# Tuning a minibinder against a Mycolicibacter DUF3310 protein

The target is a DUF3310 domain-containing protein from Mycolicibacter, possibly shown here as just one domain. The site is a mostly helical surface, mixing hydrophobic and charged side chains, that lies largely toward the C-terminus.

Target sequence: MSADMVNHPPHYGSHPSGIECIEITELCSFTLGNAIKYIWRAWDKGNLDEDLDKARWYLRRTAANGCASAPPFKAQQLLITAVTSDGNGRRAGLLSLIRIGRPLAASDLITDMIGNDR

Starting binder, 93 residues: MTTVRLRLADGEYIELEVEDKSDVTVNPKDVKFPAPDERSDDGDAYAEVTISSKASARRIQDTMMKGKPYAVVVRKTPDGKYQLRIYRVALPQ

Co-folded model of the target and the binder:
């Protein structure tokens, strides 16, 4: 078993940038961090609509709870790195809207994605 | 395919690839610079256009969001057209 299996077990957080989801979400409010987590994993396991629906709930909760809508500066920098290397335009777009402090716009993009032909 | 070039309020251009120029209606009164707001998550979109073709709206959404400093939200309007809200997610540089 390689040292990489011990230090980086195969689980959530795989991203083309090499950034682990926890590096970002640990800096964020509870609700914003959960929104990012569900967006981060949504394409991994065939639960896309379910995970996006959960992320949307947390995005709307973030907008409603009076906390700062944007992530802290360090999380914003990590998000820039992640989205720059992300070939998944929908995930990059969601994370970018979160980075600039627009969780309700991100929620609307999710609604567009889930309700595709509506 | 043709390219429609839109001048934004900040003097920058965005380029939209559509099948026909008649597919595009621009709402110039709705174009505003995004402003930071401690509460507002729905600050004004960077640009808003209406596209008559679903295929063109989705193509624009996909191309603007891939490797470019934009996020695009599409909503179907009651008259059967597609409203695109374009957010500038520009990186600091």
């Amino acid at each position: 078993m390689s040292a990489d299996m011990v230090n980086h077990p195969p689980h959530y957080g795989s991203h083309p940038s090499g950034i682990e989801c926890i590096e970002i979400t640990e800096l964020c409010s509870f609700t914003l961090g959960n929104a990012i987590k569900y967006i981060w994993r949504a394409w991994d396991k065939g639960n896309l609509d379910e995970d996006l629906d959960k992320a949307r709930w947390y995005l709307r909760r973030t907008a409603a709870n009076g906390c700062a809508s944007a992530p802290p500066f360090k999380a914003q920098q990590l998000l820039i790195t992640a989205v720059t290397s992300d070939g998944n335009g929908r995930r990059a777009g969601l994370l970018s809207l979160i980075r600039i402090g627009r969780p309700l716009a991100a929620s609307d993009l999710i609604t567009d994605m889930i309700g595709n032909d509506r | 395919m043709t390219t429609v070039r839109l001048r934004l309020a900040d003097g920058e251009y965005i380029e939209l690839e559509v099948e026909d120029k008649s597919d595009v209606t621009v709402n110039p009164k709705d174009v505003k610079f995004p402003a930071p707001d401690e509460r507002s998550d729905d600050g004004d979109a960077y640009a808003e256009v209406t596209i008559s073709s679903k295929a063109s709206a989705r193509r624009i959404q996909d191309t603007m969001m891939k490797g470019k400093p934009y996020a695009v939200v599409v909503r179907k309007t009651p008259d059967g057209k597609y409203q695109l809200r374009i957010y500038r997610v520009a990186l600091p540089q």

All structures and outcomes here are computed, and none has been tested experimentally. Each mutant is built on the current lead, initially the starting binder, and compared with it.

## 1. E38V + Q61E

Binder loop residue E38 has no steady target contact, while Q61, in helix 1, hydrogen-bonds to target R90 and D112. Predicted binding is greatly diminished by this pair, and the lead stands.

No reliable pose emerges. Glutamate cannot donate hydrogen bonds as glutamine does and may repel target D112, but E38V could also contribute.

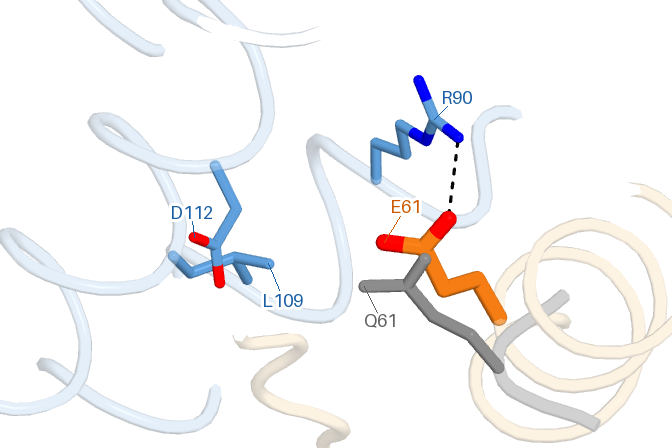
Q61E with target R90, L109 and D112, showing the old side chain in gray, the new in orange and target residues in blue. The close-ups each come from a single predicted structure, whose polar contacts are dashed; only those that persist from model to model count as bonds in the text.

## 2. D41E + L91P

Both positions lie in binder loops: D41 rests on target R102 and L104, and L91 on target I80. The model flags a possible affinity gain, and this mutant becomes the current lead.

E41 forms a salt bridge with target R102, perhaps thanks to its longer reach. P91 keeps the I80 contact, though binder P92 loses it. Binder K54 and M65 also engage target D117 and R90, respectively. Neither replacement can claim the credit alone.

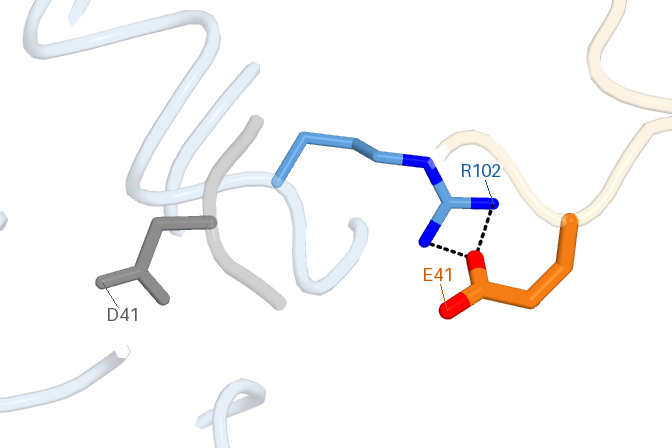
D41E beside target R102, with the old binder overlaid on the new pose.

## 3. E41H + R58E

Binder E41 pairs with target R102, and R58, in helix 1, with target D112. The predicted verdict is reduced binding, so both replacements are dropped.

Both salt bridges disappear. H41 only grazes target Q76, and E58 merely packs against target R118. The likely cost is lost charge pairing, with an acid now near acidic D112.

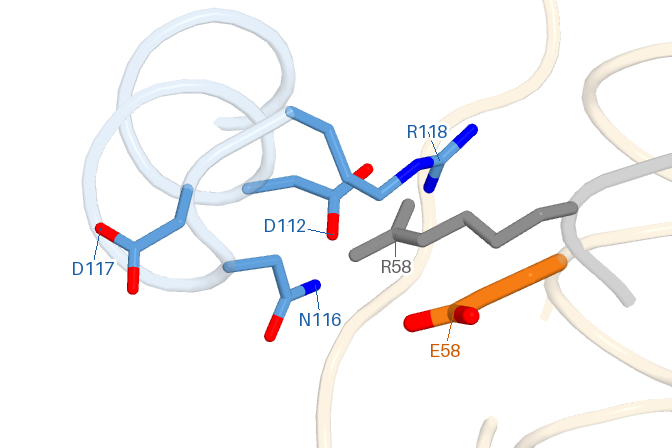
R58E with target D112, N116, D117 and R118.

## 4. P36F

Binder loop residue P36 just brushes target L104. With phenylalanine there, the complex is expected to form more readily, and the mutant becomes the current lead.

F36 packs against target D108. Its neighbor D37 gains a salt bridge to target R60, a hydrogen bond to S107 and a backbone hydrogen bond to D108. The larger side chain, or release from proline's constraint, may let the loop settle onto the target.

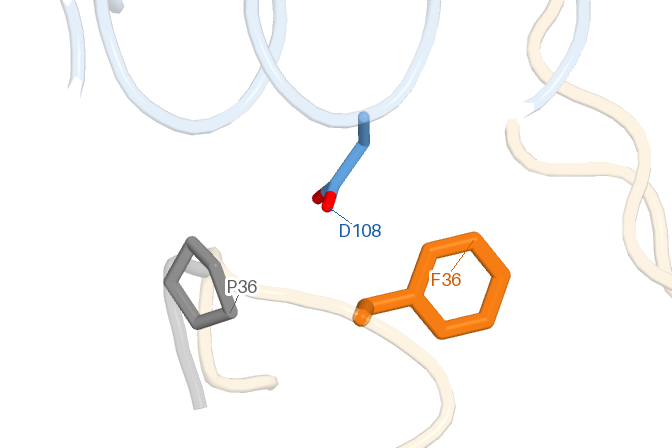
P36F beside target D108, with the old binder overlaid on the new pose.

## 5. G43E + V73I

Binder G43, in a loop, skims target R102, while V73, on strand 5, packs against target D108 and L109. Modelled binding deteriorates for this mutant, which is set aside.

I73 additionally reaches target A105, but E43 finds no steady partner and binder D37 loses its bonds to target R60, S107 and D108. Replacing flexible glycine may disturb the loop.

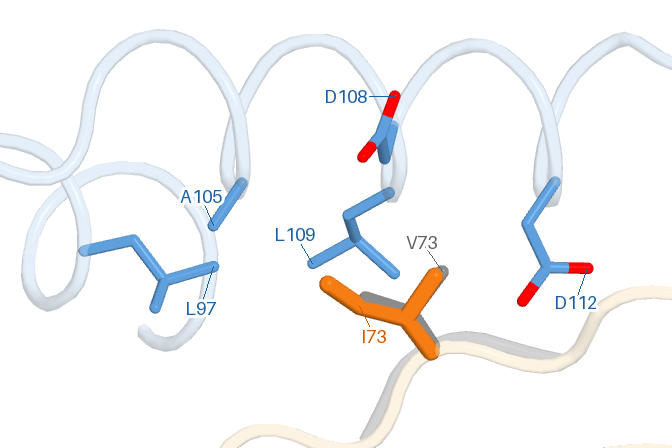
V73I with target L97, A105, D108, L109 and D112.

## 6. E38P + R58Y

In the current lead, binder E38 pairs with target R102, packs on L104 and A105, and makes a backbone hydrogen bond to D108. Binder R58 pairs with target D112. Predicted binding is diminished, and neither replacement stays.

P38 has no steady contact. Y58 hydrogen-bonds to target D112 but cannot form a salt bridge. Losing either charge could matter, as could proline's missing backbone NH.

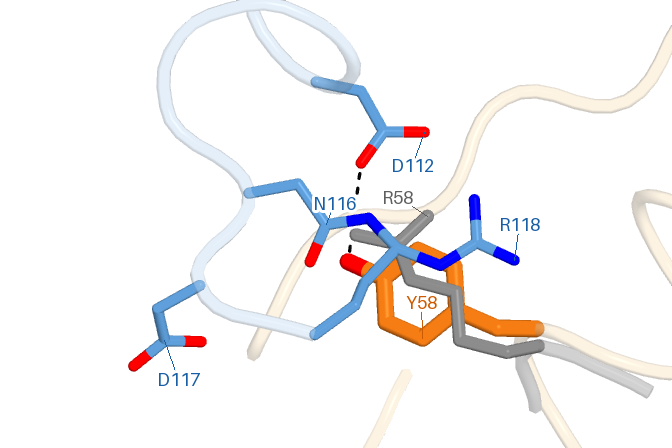
R58Y with target D112, N116, D117 and R118.

## 7. M65K

Binder M65, in helix 1, lies against target R90. The model flags a large possible affinity loss, so methionine stays.

The mutant has no dependable pose. Methionine can pack along arginine's hydrocarbon portion, whereas lysine probably brings a repulsive positive charge.

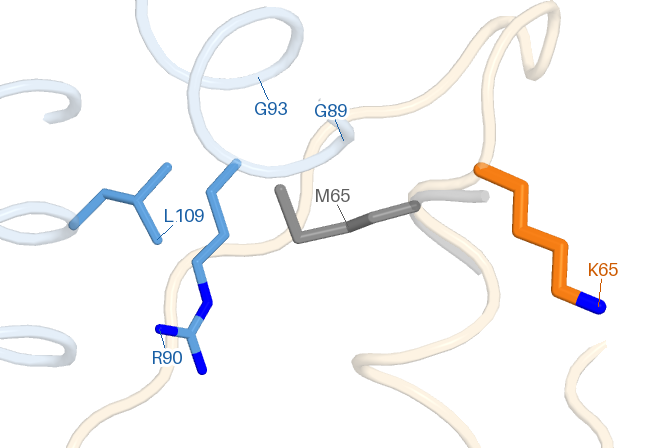
M65K with target G89, R90, G93 and L109.

## 8. E38F + R85P

Binder E38 ties its loop to target R102 and D108, while R85, on strand 6, hardly reaches D108. The computed verdict is sharply reduced binding, and the lead is unchanged.

The model cannot place this binder confidently. Phenylalanine removes a paired charge and proline tends to disrupt strands, so either could be responsible.

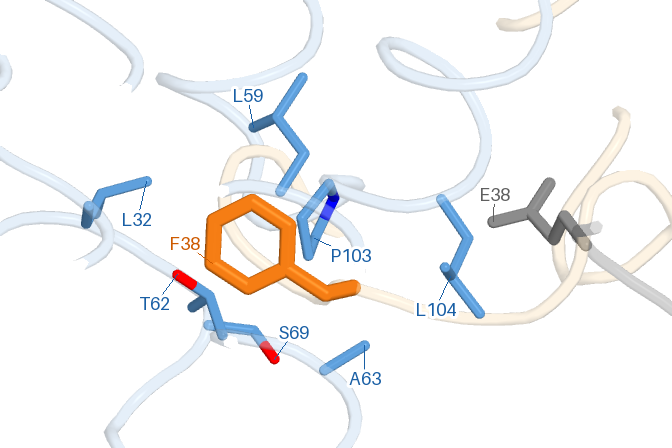
E38F overlaid on the earlier design's pose, with target residues including L32, L59, P103 and L104.

## 9. E38S + D42E

Binder E38 has its salt bridge to target R102, while D42, in the same loop, has no steady contact. With these replacements, the complex is predicted to form less readily, so they are discarded.

S38 manages only a backbone hydrogen bond to target R102, E42 stays unengaged, and binder F36 leaves target D108. Serine seems too short and uncharged to substitute, though D42E may contribute.

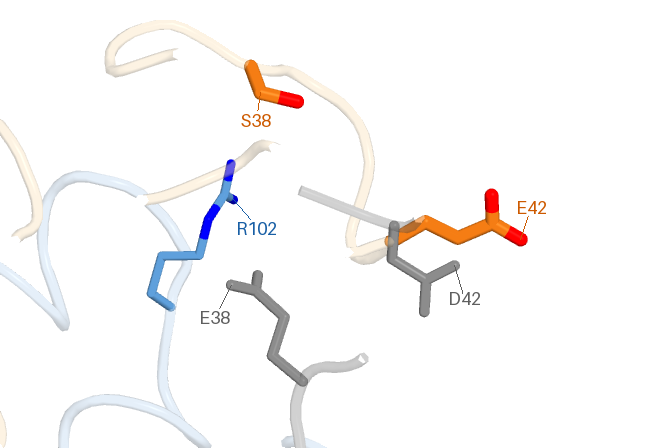
E38S and D42E near target R102, with the old binder overlaid on the new pose.

## 10. L6V + S40P

Neither binder L6, on strand 1, nor loop residue S40 touches the target steadily. Predicted binding improves for this mutant, which becomes the current lead.

Neither new residue makes steady contact either. Binder D44 gains a salt bridge to target R102, and K54 takes over from K76 in pairing with target D117. Proline may stiffen the loop helpfully, but the two replacements' effects cannot be separated.

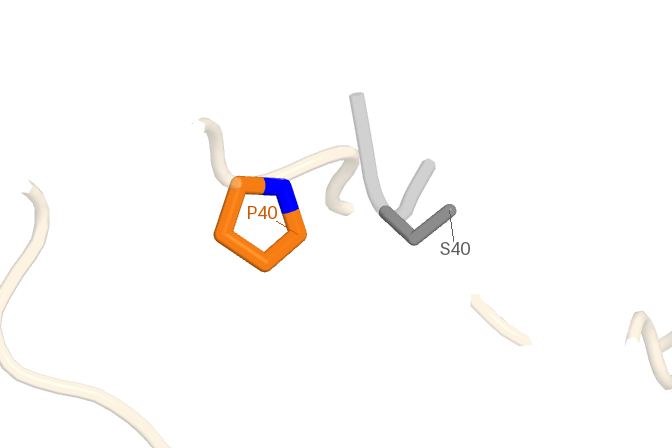
S40P, with the old binder overlaid on the new pose and no target residue close enough to draw.

## 11. V73I

Binder V73 sits against target D108 and L109. Predicted binding is essentially unaffected by isoleucine, and the lead keeps valine.

I73 touches the same residues, although binder K54 loses its salt bridge and M65 its packing. The extra carbon appears tolerated without adding anything.

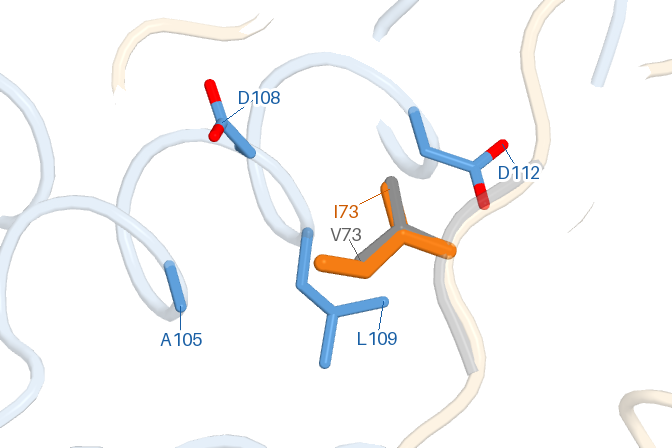
V73I with target A105, D108, L109 and D112.

## 12. G43E + V73I

This pair returns on the current lead, where binder G43 has no steady contact and V73 meets target D108 and L109. The model flags a possible affinity loss, and the pair is dropped.

I73 adds target A105, but binder D37 leaves target L104 and R75 loses its hydrogen bond to D108. Since V73I alone is neutral, suspicion falls on the unengaged E43.

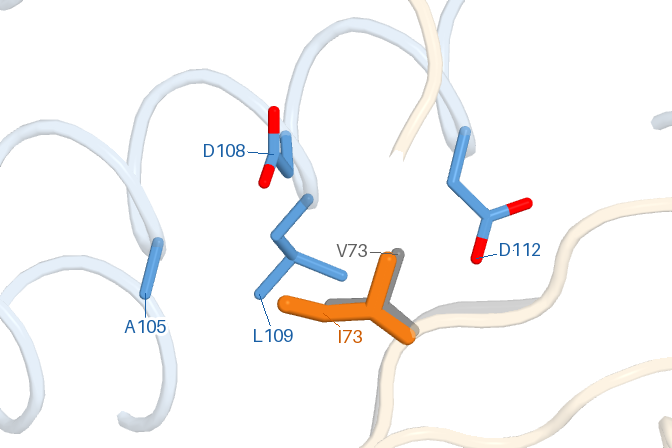
V73I alongside target A105, D108, L109 and D112.

## 13. G43E

Binder G43, free of steady target contacts, is now replaced alone. The predicted verdict is reduced binding, so glycine stays.

E43 finds no partner, binder D44 loses target R102, and R75 again loses its hydrogen bond to target D108. The effect looks indirect, perhaps through loop shape.

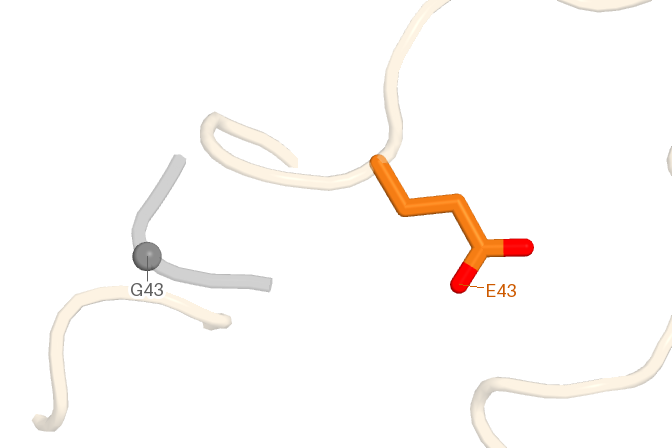
G43E, with the old binder overlaid on the new pose and no target residue near enough to show.

## 14. D10N + G43E

Binder loop residues D10 and G43 both lack steady target contacts. With both replaced, the complex is expected to form about as readily, and the lead stands.

Neither new residue engages the target. Removing one negative charge may offset adding another, or the cost of G43E may simply be variable. The contacts do not settle it.

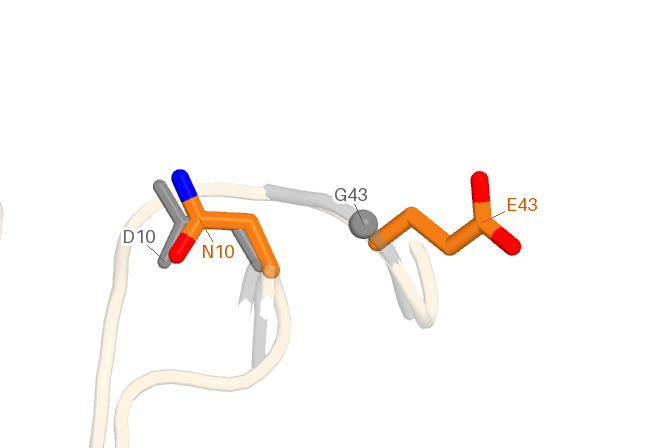
D10N and G43E, with no target residue close enough to draw.

## 15. R39S + V73I

Binder loop residue R39 has no steady contact, while V73 rests on target D108 and L109. Modelled binding persists about unchanged, and neither replacement is adopted.

S39 is equally unengaged and I73 keeps valine's partners, suggesting that both positions have some latitude.

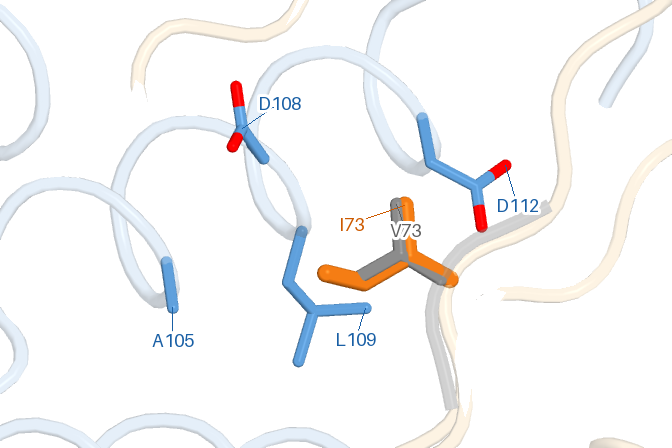
V73I near target A105, D108, L109 and D112.

## 16. T2K

Binder T2, on strand 1, makes no steady contact with the target. Predicted binding is diminished by lysine, so threonine stays.

K2 makes none either. Binder E41 regains target R102, while D37, R75 and V89 each lose a contact. Why this replacement shifts them is unclear.

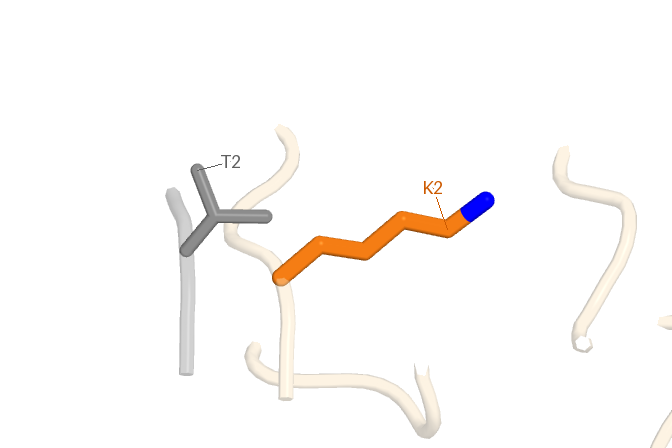
T2K, with no target residue near enough to show.

## The best design

The best design is mutant 10, carrying L6V + P36F + S40P + D41E + L91P. Its modelled interface is confident, and its predicted binding is far better than the starting binder's.

Final sequence: MTTVRVRLADGEYIELEVEDKSDVTVNPKDVKFPAFDERPEDGDAYAEVTISSKASARRIQDTMMKGKPYAVVVRKTPDGKYQLRIYRVAPPQ

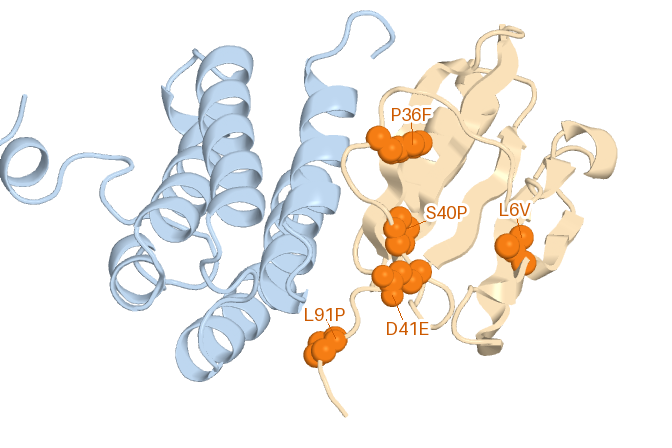
The whole final complex, with the target pale blue, the binder pale orange and changed side chains as orange spheres.

## What this target wants

The predictions favor an acidic binder loop, with D37 facing target R60, and E38 and D44 facing target R102. Phenylalanine at binder position 36 helps, apparently by seating that loop against target D108.

On helix 1, they favor positive K54 and R58 opposite target D117 and D112, with polar Q61, acidic D62 and hydrophobic M65 around target R90. Binder V73, Y87, V89 and P91 supply nonpolar packing against target L109, L97, A105 and I80, and isoleucine serves about as well at 73.

The predictions most clearly discourage lysine at binder position 65, and also at 2. Glutamate at 43 usually costs something. Every mutant replacing E38, R58 or Q61 fares worse too, although each carries a second replacement that may share the blame.